# Reading an antibody interface on a Sporomusaceae PAS domain protein

The starting design is an antibody Fv, a paired heavy and light variable domain, set against helices and a neighbouring loop of a PAS domain-containing protein from Sporomusaceae. All structures and binding effects described here are computed, and none has been measured.

Target: MIDSKIIDSFHLMWGNFPEPVCLINKNREILAVNQASRKIGREPGVRCIDFGTPEQHKNCLANKALASQKTTYSKSQAGDKEIIGYWVTVPGHPDIYVHFGIGVTIDYNQPCEGC

Starting design: VH: EVQLVESGGGLVQPGGSLRLSCAASGFNLRYFMIHWVRQAPGKGLEWVAAIFGYDSDTYYADSVKGRFTISADTSKNTAYLQMNSLRAEDTAVYYCSRKGAGKAFAVWGQGTLVTVSS VL: DIQMTQSPSSLSASVGDRVTITCRASQDISNWLAWYQQKPGKAPKLLIYSASRLQSGVPSRFSGSRSGTDFTLTISSLQPEDFATYYCQQGYRRPLTFGQGTKVEIK

Structure prediction before any mutation:
Amino acid sequence: MIDSKIIDSFHLMWGNFPEPVCLINKNREILAVNQASRKIGREPGVRCIDFGTPEQHKNCLANKALASQKTTYSKSQAGDKEIIGYWVTVPGHPDIYVHFGIGVTIDYNQPCEGC
Amino acid sequence: EVQLVESGGGLVQPGGSLRLSCAASGFNLRYFMIHWVRQAPGKGLEWVAAIFGYDSDTYYADSVKGRFTISADTSKNTAYLQMNSLRAEDTAVYYCSRKGAGKAFAVWGQGTLVTVSS
Amino acid sequence: DIQMTQSPSSLSASVGDRVTITCRASQDISNWLAWYQQKPGKAPKLLIYSASRLQSGVPSRFSGSRSGTDFTLTISSLQPEDFATYYCQQGYRRPLTFGQGTKVEIK
């Protein structure tokens, strides 16, 4: 069982982040999800390895991140958008990682709301 | 070891109210979603509502929106379903459940019967 | 909403028979389909998750498969304890929806 302090910290930092973010262990169990992840149907207790095909899992960047203790990433397509996926290691916790994708293009010509 | 136990079912008149409880053990409700699923007598299963224990984020089926409220008390490791403006169509066994692998309902309580009848 | 259509609604079979139950989703749900067994007066019991993955403690005579939006539960050799009602369920998108059920009865 993971330290509840780590789960609480995940929600503190990622809870309101506008993209789906998951905290995942080496067995691919989802330990925590932010609100954006829940909106797309993710929740704790689900294994992320159940997403996608066996071919997508063959070169698992999560395994590489955990083994090296360095963040890994890749580019992929989700529909008509390019997404950069990240598998981010957690210092001091070699059996867990944070996973999320970024595909939103920032439009610097639009006014900043609330900044 | 992971268990869910429902309580609070009973007989109630149309238009009445009832509160169901779902007591969790073997895991910390704060970090999981709890779902309510119901089954009318002789009928199939219908998803009703869900809550995330950490921030009380909630989801409802259209058939119960505005009448049912799901809540959680993480200090008691218990979720609740407050049912108001009850109708005969709400007569069912109510189960609470938690998901596991494959986003499937892996843990179920034994169910509690709600009968709405004059 | 994603509609799950099961067939048949009931069937009669003998111990030892191969039983096949089908479930069709009204749209693509990827592999997010589960199969449950329910006996009278009991809560549903998860059998198959992710369309084809066997839940821990479930006998190997149960198997699941997918072809597009068509899903199949197979019992290779029906046992006396398998007489029950079976439900499919999609976990792809809320509202989470179930098939109407298939009752398997002794012939």

Numbering is sequential along each chain, and antibody residues are marked heavy or light. Heavy R30, Y31, F52 and Y54 cover the target helix bearing S4, I7, D8 and H11. Heavy D55 and D57 form salt bridges with target R38, while heavy M33, H35 and K99 gather around target E43. Light W32 rests on target F51, and light R53 pairs with target D50.

Each variant is compared with the reference, the best design up to that point.

## The heavy CDR3 loop

Problem: Heavy K103 lies against target V46. What does K103S do?

Solution: It is predicted to boost binding and becomes the reference. Serine keeps the V46 contact, and heavy Y54 gains a hydrogen bond to target D8. Shedding a positive charge may help beside a target loop that carries R42 and R47.

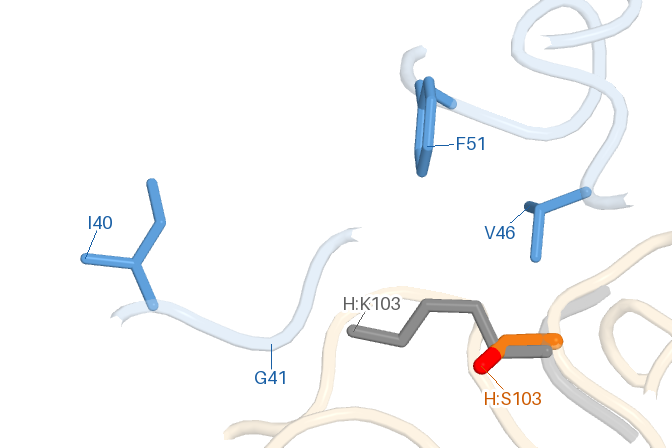
Heavy K103S among target I40, G41, V46 and F51, with the old side chain gray, the new one orange and target residues blue. In every panel, a dashed line is a polar contact in that particular model; a bond that most other predictions lack is treated as absent in the text.

Problem: Heavy G100 grazes target G45, V46 and R47, and heavy A101 grazes G45, R47 and D50. What if they trade identities, as G100A and A101G?

Solution: Predicted affinity rises, and both changes are kept. Heavy A100 stays marginal, but heavy G101 makes a backbone-to-backbone hydrogen bond with target R47. Glycine plausibly lets the main chains approach, though neither change is tested alone.

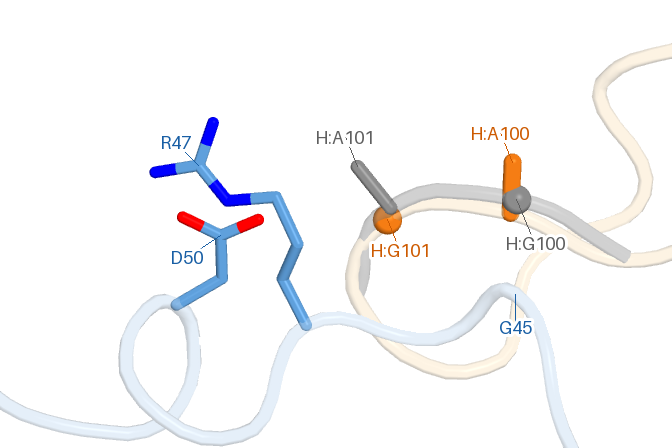
Heavy G100A and A101G near target G45, R47 and D50.

Problem: Heavy A104 has no lasting contact with the target. How does A104T fare?

Solution: The score is about level, so the reference stands. Threonine makes no lasting contact either.

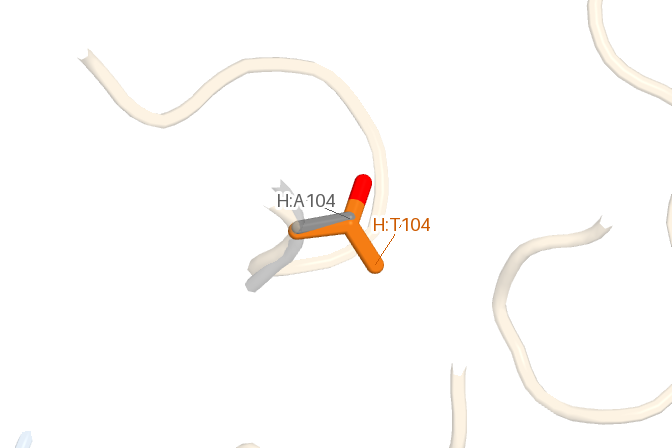
Heavy A104T, with no target residue close enough to draw.

## Aromatic contacts on either flank

Problem: Heavy Y54 packs against target D8 and H11 and hydrogen-bonds to D8. What follows from Y54F?

Solution: Predicted binding hardly moves, and tyrosine stays. Phenylalanine loses the hydrogen bond but covers both residues, while heavy Y31 now also packs against D8. The ring seems to matter more than its hydroxyl.

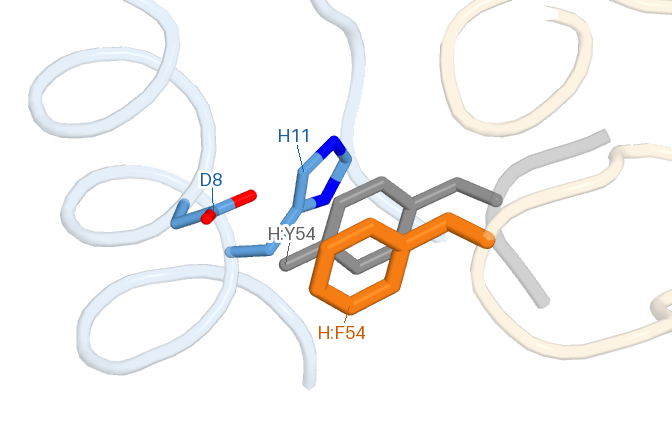
Heavy Y54F beside target D8 and H11.

Problem: Light W32 leans on target F51. What is the effect of W32F?

Solution: The variant roughly ties the reference and is set aside. Phenylalanine meets both target F51 and D50, suggesting that a smaller aromatic ring serves equally well.

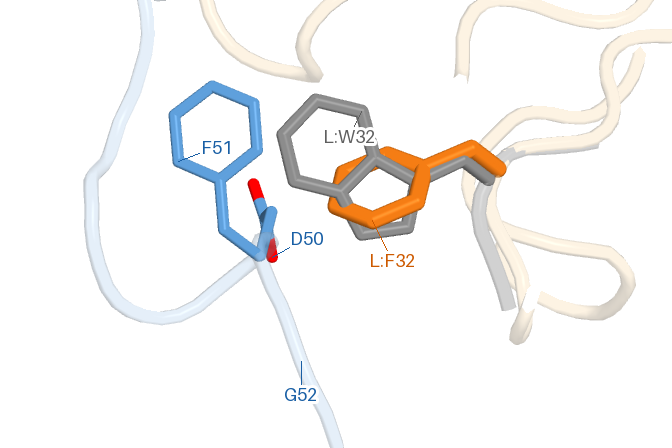
Light W32F beside target D50, F51 and G52.

## Around target E43 and R38

Problem: Heavy K99 packs against target E43 and forms a salt bridge with it. What does K99P do?

Solution: Predicted affinity falls, so the change is dropped. Proline still touches E43, without the salt bridge. Hydrogen bonds from heavy G101 to target R47 and heavy Y31 to target D8 also vanish, despite new packing by light W32 and S50. Proline's rigid backbone may distort the loop, so the lost charge need not be the cause.

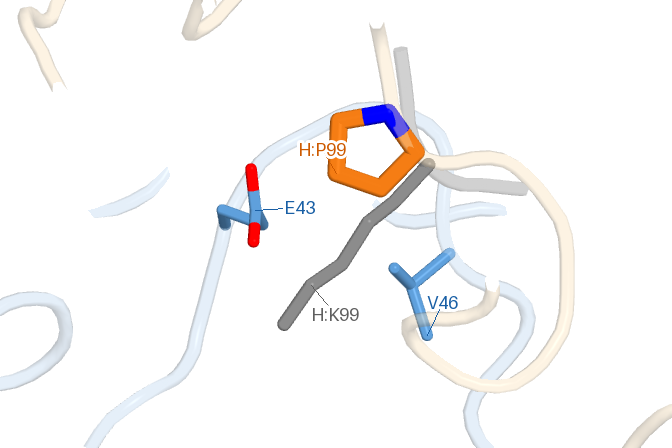
Heavy K99P near target E43 and V46.

Problem: Heavy H35 hydrogen-bonds to target E43, and light Y49, in the framework, brushes target D50. How do heavy H35K and light Y49H fare together?

Solution: The pair is inferior by the score and is discarded. Lysine forms a salt bridge with E43, and light H49 still only brushes D50. A second lysine beside heavy K99 may be costly to bury, but either change could be responsible.

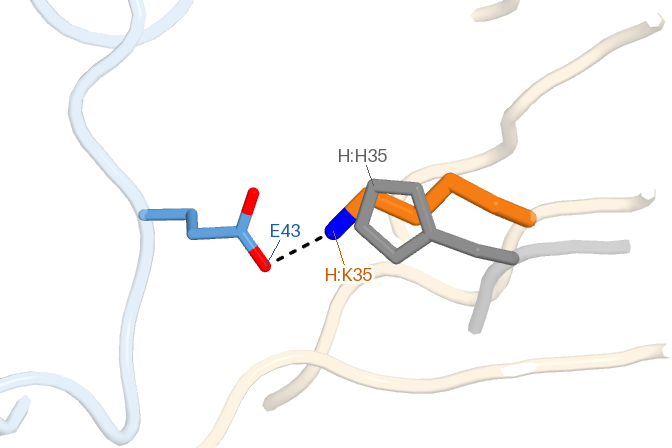
Heavy H35K beside target E43.

Problem: Light R94 hydrogen-bonds to the backbone of target R38. What comes of R94Y?

Solution: Predicted affinity is much the same, and arginine remains. Tyrosine only skims target R38, K39 and E43. Heavy Y31 loses its contact with target S4 and its bond to D8, while heavy D57 and light W32 gain packing. These effects may cancel.

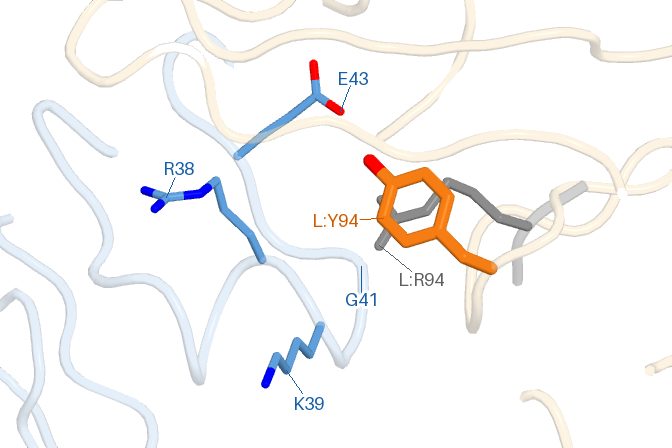
Light R94Y near target R38, K39, G41 and E43.

Problem: Heavy Y59 makes glancing contact with target R38 and K39. What happens with Y59W?

Solution: The score barely differs, leaving the reference in place. Tryptophan packs against R38, but heavy Y54 loses its hydrogen bond to target D8. More contact at one spot need not help the whole.

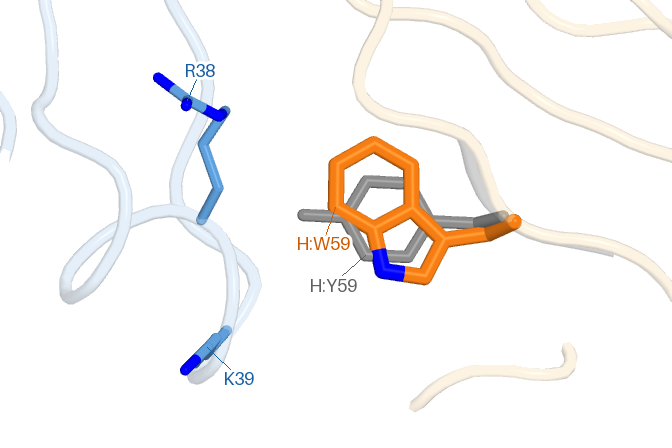
Heavy Y59W beside target R38 and K39.

## Facing the target's central loop

Problem: Heavy F32 rests on target P44 and G45, and heavy K99 pairs with target E43. Heavy G53 and light L96 have no stable target contact. What do heavy F32R, G53A and K99G do alongside light L96P?

Solution: This variant is superior by the score, and all four changes enter the reference. Heavy R32 and G99 scarcely reach the target, and heavy A53 and light P96 make no stable contact. Heavy D57, heavy Y59 and light N31 gain packing on target R38, K39 and F51, respectively. Losses include the E43 salt bridge and heavy G101's bond to R47. The loops may be settling into a better fit, but no single change can take the credit.

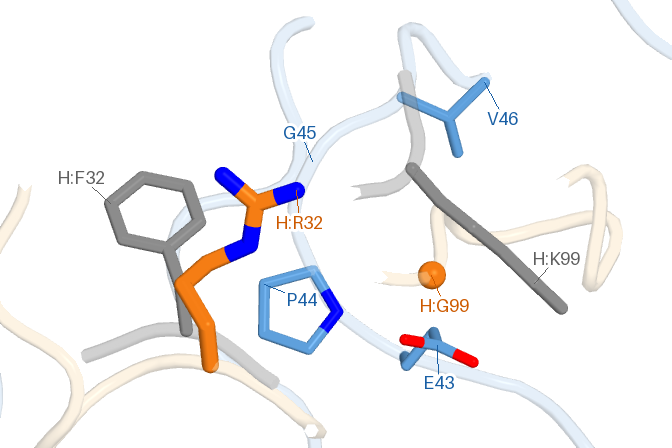
Heavy K99G and F32R near target E43, P44, G45 and V46.

Problem: Heavy A104 still has no lasting target contact. How does A104T fare in this background?

Solution: Here the change is predicted to boost binding, and it is carried forward. Threonine itself stays out of contact, but heavy A100 now packs against target G45, and heavy S103 hydrogen-bonds to target E43 through both backbone and side chain. Threonine probably shapes the loop indirectly. Since it was neutral earlier, its value evidently depends on the surrounding sequence.

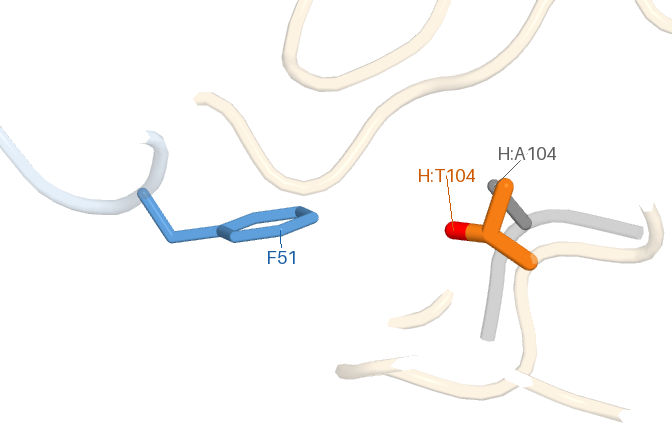
Heavy A104T near target F51.

Problem: Heavy M33 packs against target R38 and E43, and heavy G99 grazes E43 and P44. Heavy G101 now bonds to the backbone of E43 and P44, and heavy S103 bonds to E43. What results from heavy M33F, G99K, G101A and S103R?

Solution: Predicted affinity falls sharply, and the variant is rejected. The antibody shifts on the target. Heavy F33 keeps methionine's partners and K99 restores the salt bridge, but A101 and R103 lose their predecessors' hydrogen bonds, with R103 lying on target V46. Four larger side chains may crowd a close backbone fit, though their shares cannot be separated.

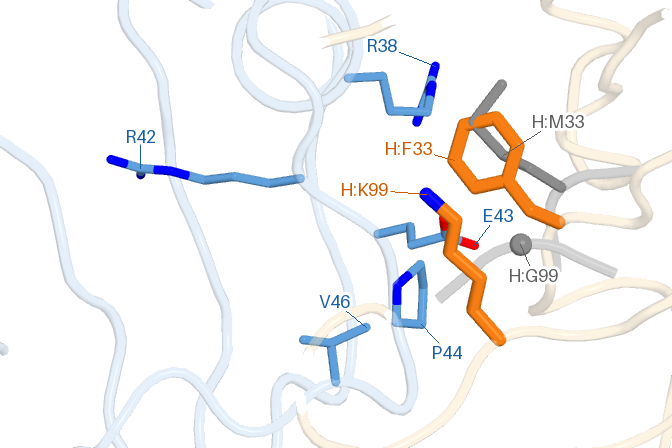
Heavy M33F and G99K near target R38, R42, E43, P44 and V46.

Problem: Heavy N28 has no stable contact, while heavy G101 bonds to target E43 and P44. Light N31 packs against target F51 and G52 and bonds to the G52 backbone, and light R94 bonds to target R38. What about heavy N28D and G101P with light N31G and R94Y?

Solution: The set is predicted to diminish binding greatly and is not kept. Heavy P101 packs against target I30, G45, V46 and F51, but loses the backbone bonds; proline has no amide hydrogen to donate. Light Y94 meets target G41, while light G31 and heavy D28 have no stable contact. Added packing apparently fails to repay the lost hydrogen bonds, although no one change is isolated.

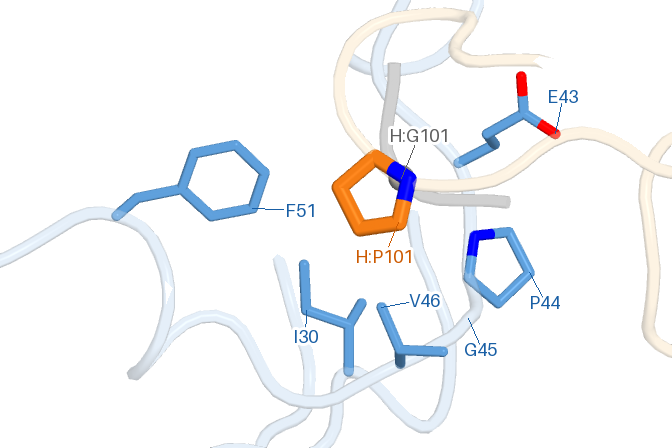
Heavy G101P among target I30, E43, P44, G45, V46 and F51.

Problem: Heavy R32 and A100 pack against target P44 and G45, respectively, heavy G99 grazes E43 and P44, and heavy G101 bonds to both. What do heavy R32F, G99L, A100Y and G101A do?

Solution: The variant is inferior by the score, so the reference holds. Heavy F32 covers P44 and G45, and L99 meets E43, but Y100 and A101 only skim the target. The hydrogen bonds from heavy positions 101 and 103 disappear. Bulk may again hold the loops apart, with the blame undivided among the changes.

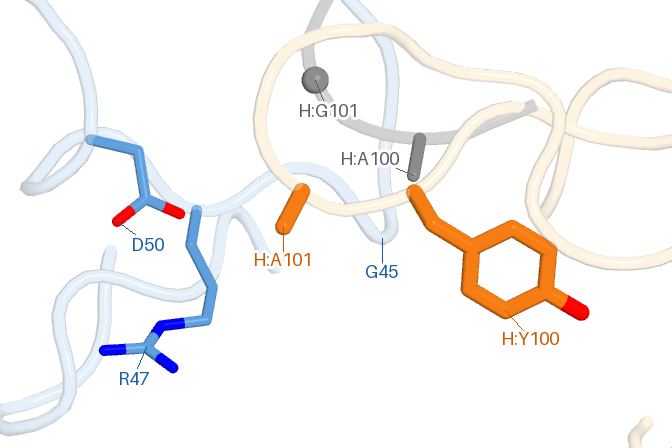
Heavy G101A and A100Y near target G45, R47 and D50, with the old binder laid onto the new pose.

Problem: Heavy S103 hydrogen-bonds to target E43. What is the effect of S103M?

Solution: Predicted binding is essentially unchanged, and serine is retained. Methionine gives up those bonds and packs against target G41, which may compensate. This position can evidently accept a longer, uncharged side chain.

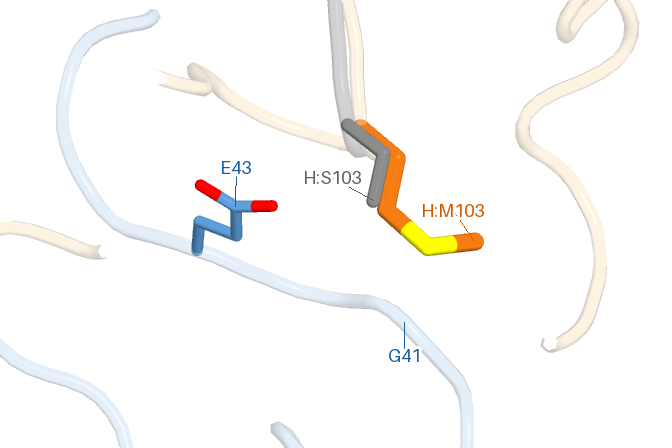
Heavy S103M near target G41 and E43.

## The target's N-terminal helix

Problem: Heavy Y31 packs against target I7 and hydrogen-bonds to D8. What does Y31R do?

Solution: The score stays about even, and tyrosine is kept. Arginine only brushes target S4, I7 and P44, but heavy R30 gains a salt bridge with D8, perhaps offsetting the loss.

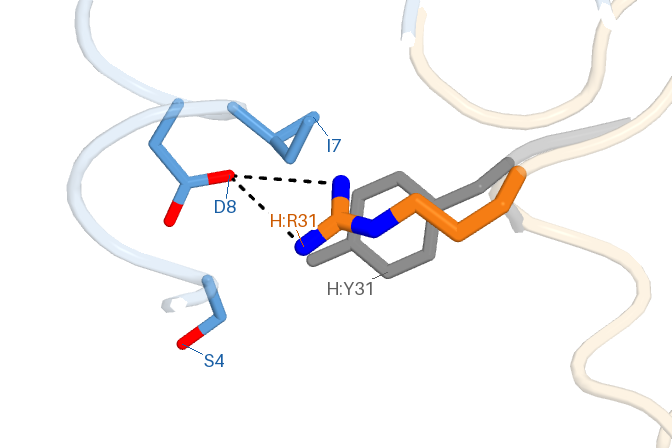
Heavy Y31R near target S4, I7 and D8.

## The interface as a whole

The best design carries heavy F32R, G53A, K99G, G100A, A101G, K103S and A104T, plus light L96P. It is far superior to the start by the score, and its predicted interface is moderately confident.

Final design: VH: EVQLVESGGGLVQPGGSLRLSCAASGFNLRYRMIHWVRQAPGKGLEWVAAIFAYDSDTYYADSVKGRFTISADTSKNTAYLQMNSLRAEDTAVYYCSRGAGGSTFAVWGQGTLVTVSS VL: DIQMTQSPSSLSASVGDRVTITCRASQDISNWLAWYQQKPGKAPKLLIYSASRLQSGVPSRFSGSRSGTDFTLTISSLQPEDFATYYCQQGYRRPPTFGQGTKVEIK

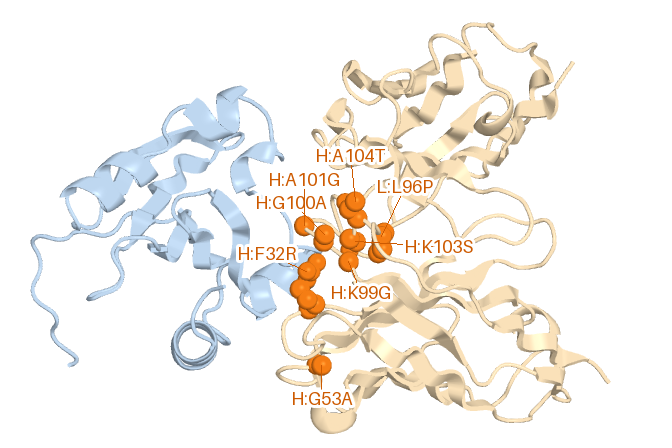
The final complex, with the target pale blue, the binder pale orange and side chains that differ from the start as orange spheres.

The predictions favor a compact heavy CDR3 lying close to target E43, P44 and G45. That means small residues at heavy 99 and 100, glycine at 101, an uncharged residue at 103 and, in this setting, threonine at 104. Heavy H35 gives E43 a hydrogen bond, and a salt bridge there appears unnecessary.

Around this centre, the modelled interface keeps acidic heavy D55 and D57 against target R38, although neither was varied. Aromatic rings at heavy 52 and 54 cover target H11, another at light 32 meets F51, and light N31 and R53 engage G52 and D50. Heavy 31 and 59 and light 94 each tolerate a substitution.

The predictions argue against proline at heavy 99 and, less directly because those changes came in groups, against lysine at heavy 35, replacing heavy G101, or filling CDR3 with bulky side chains.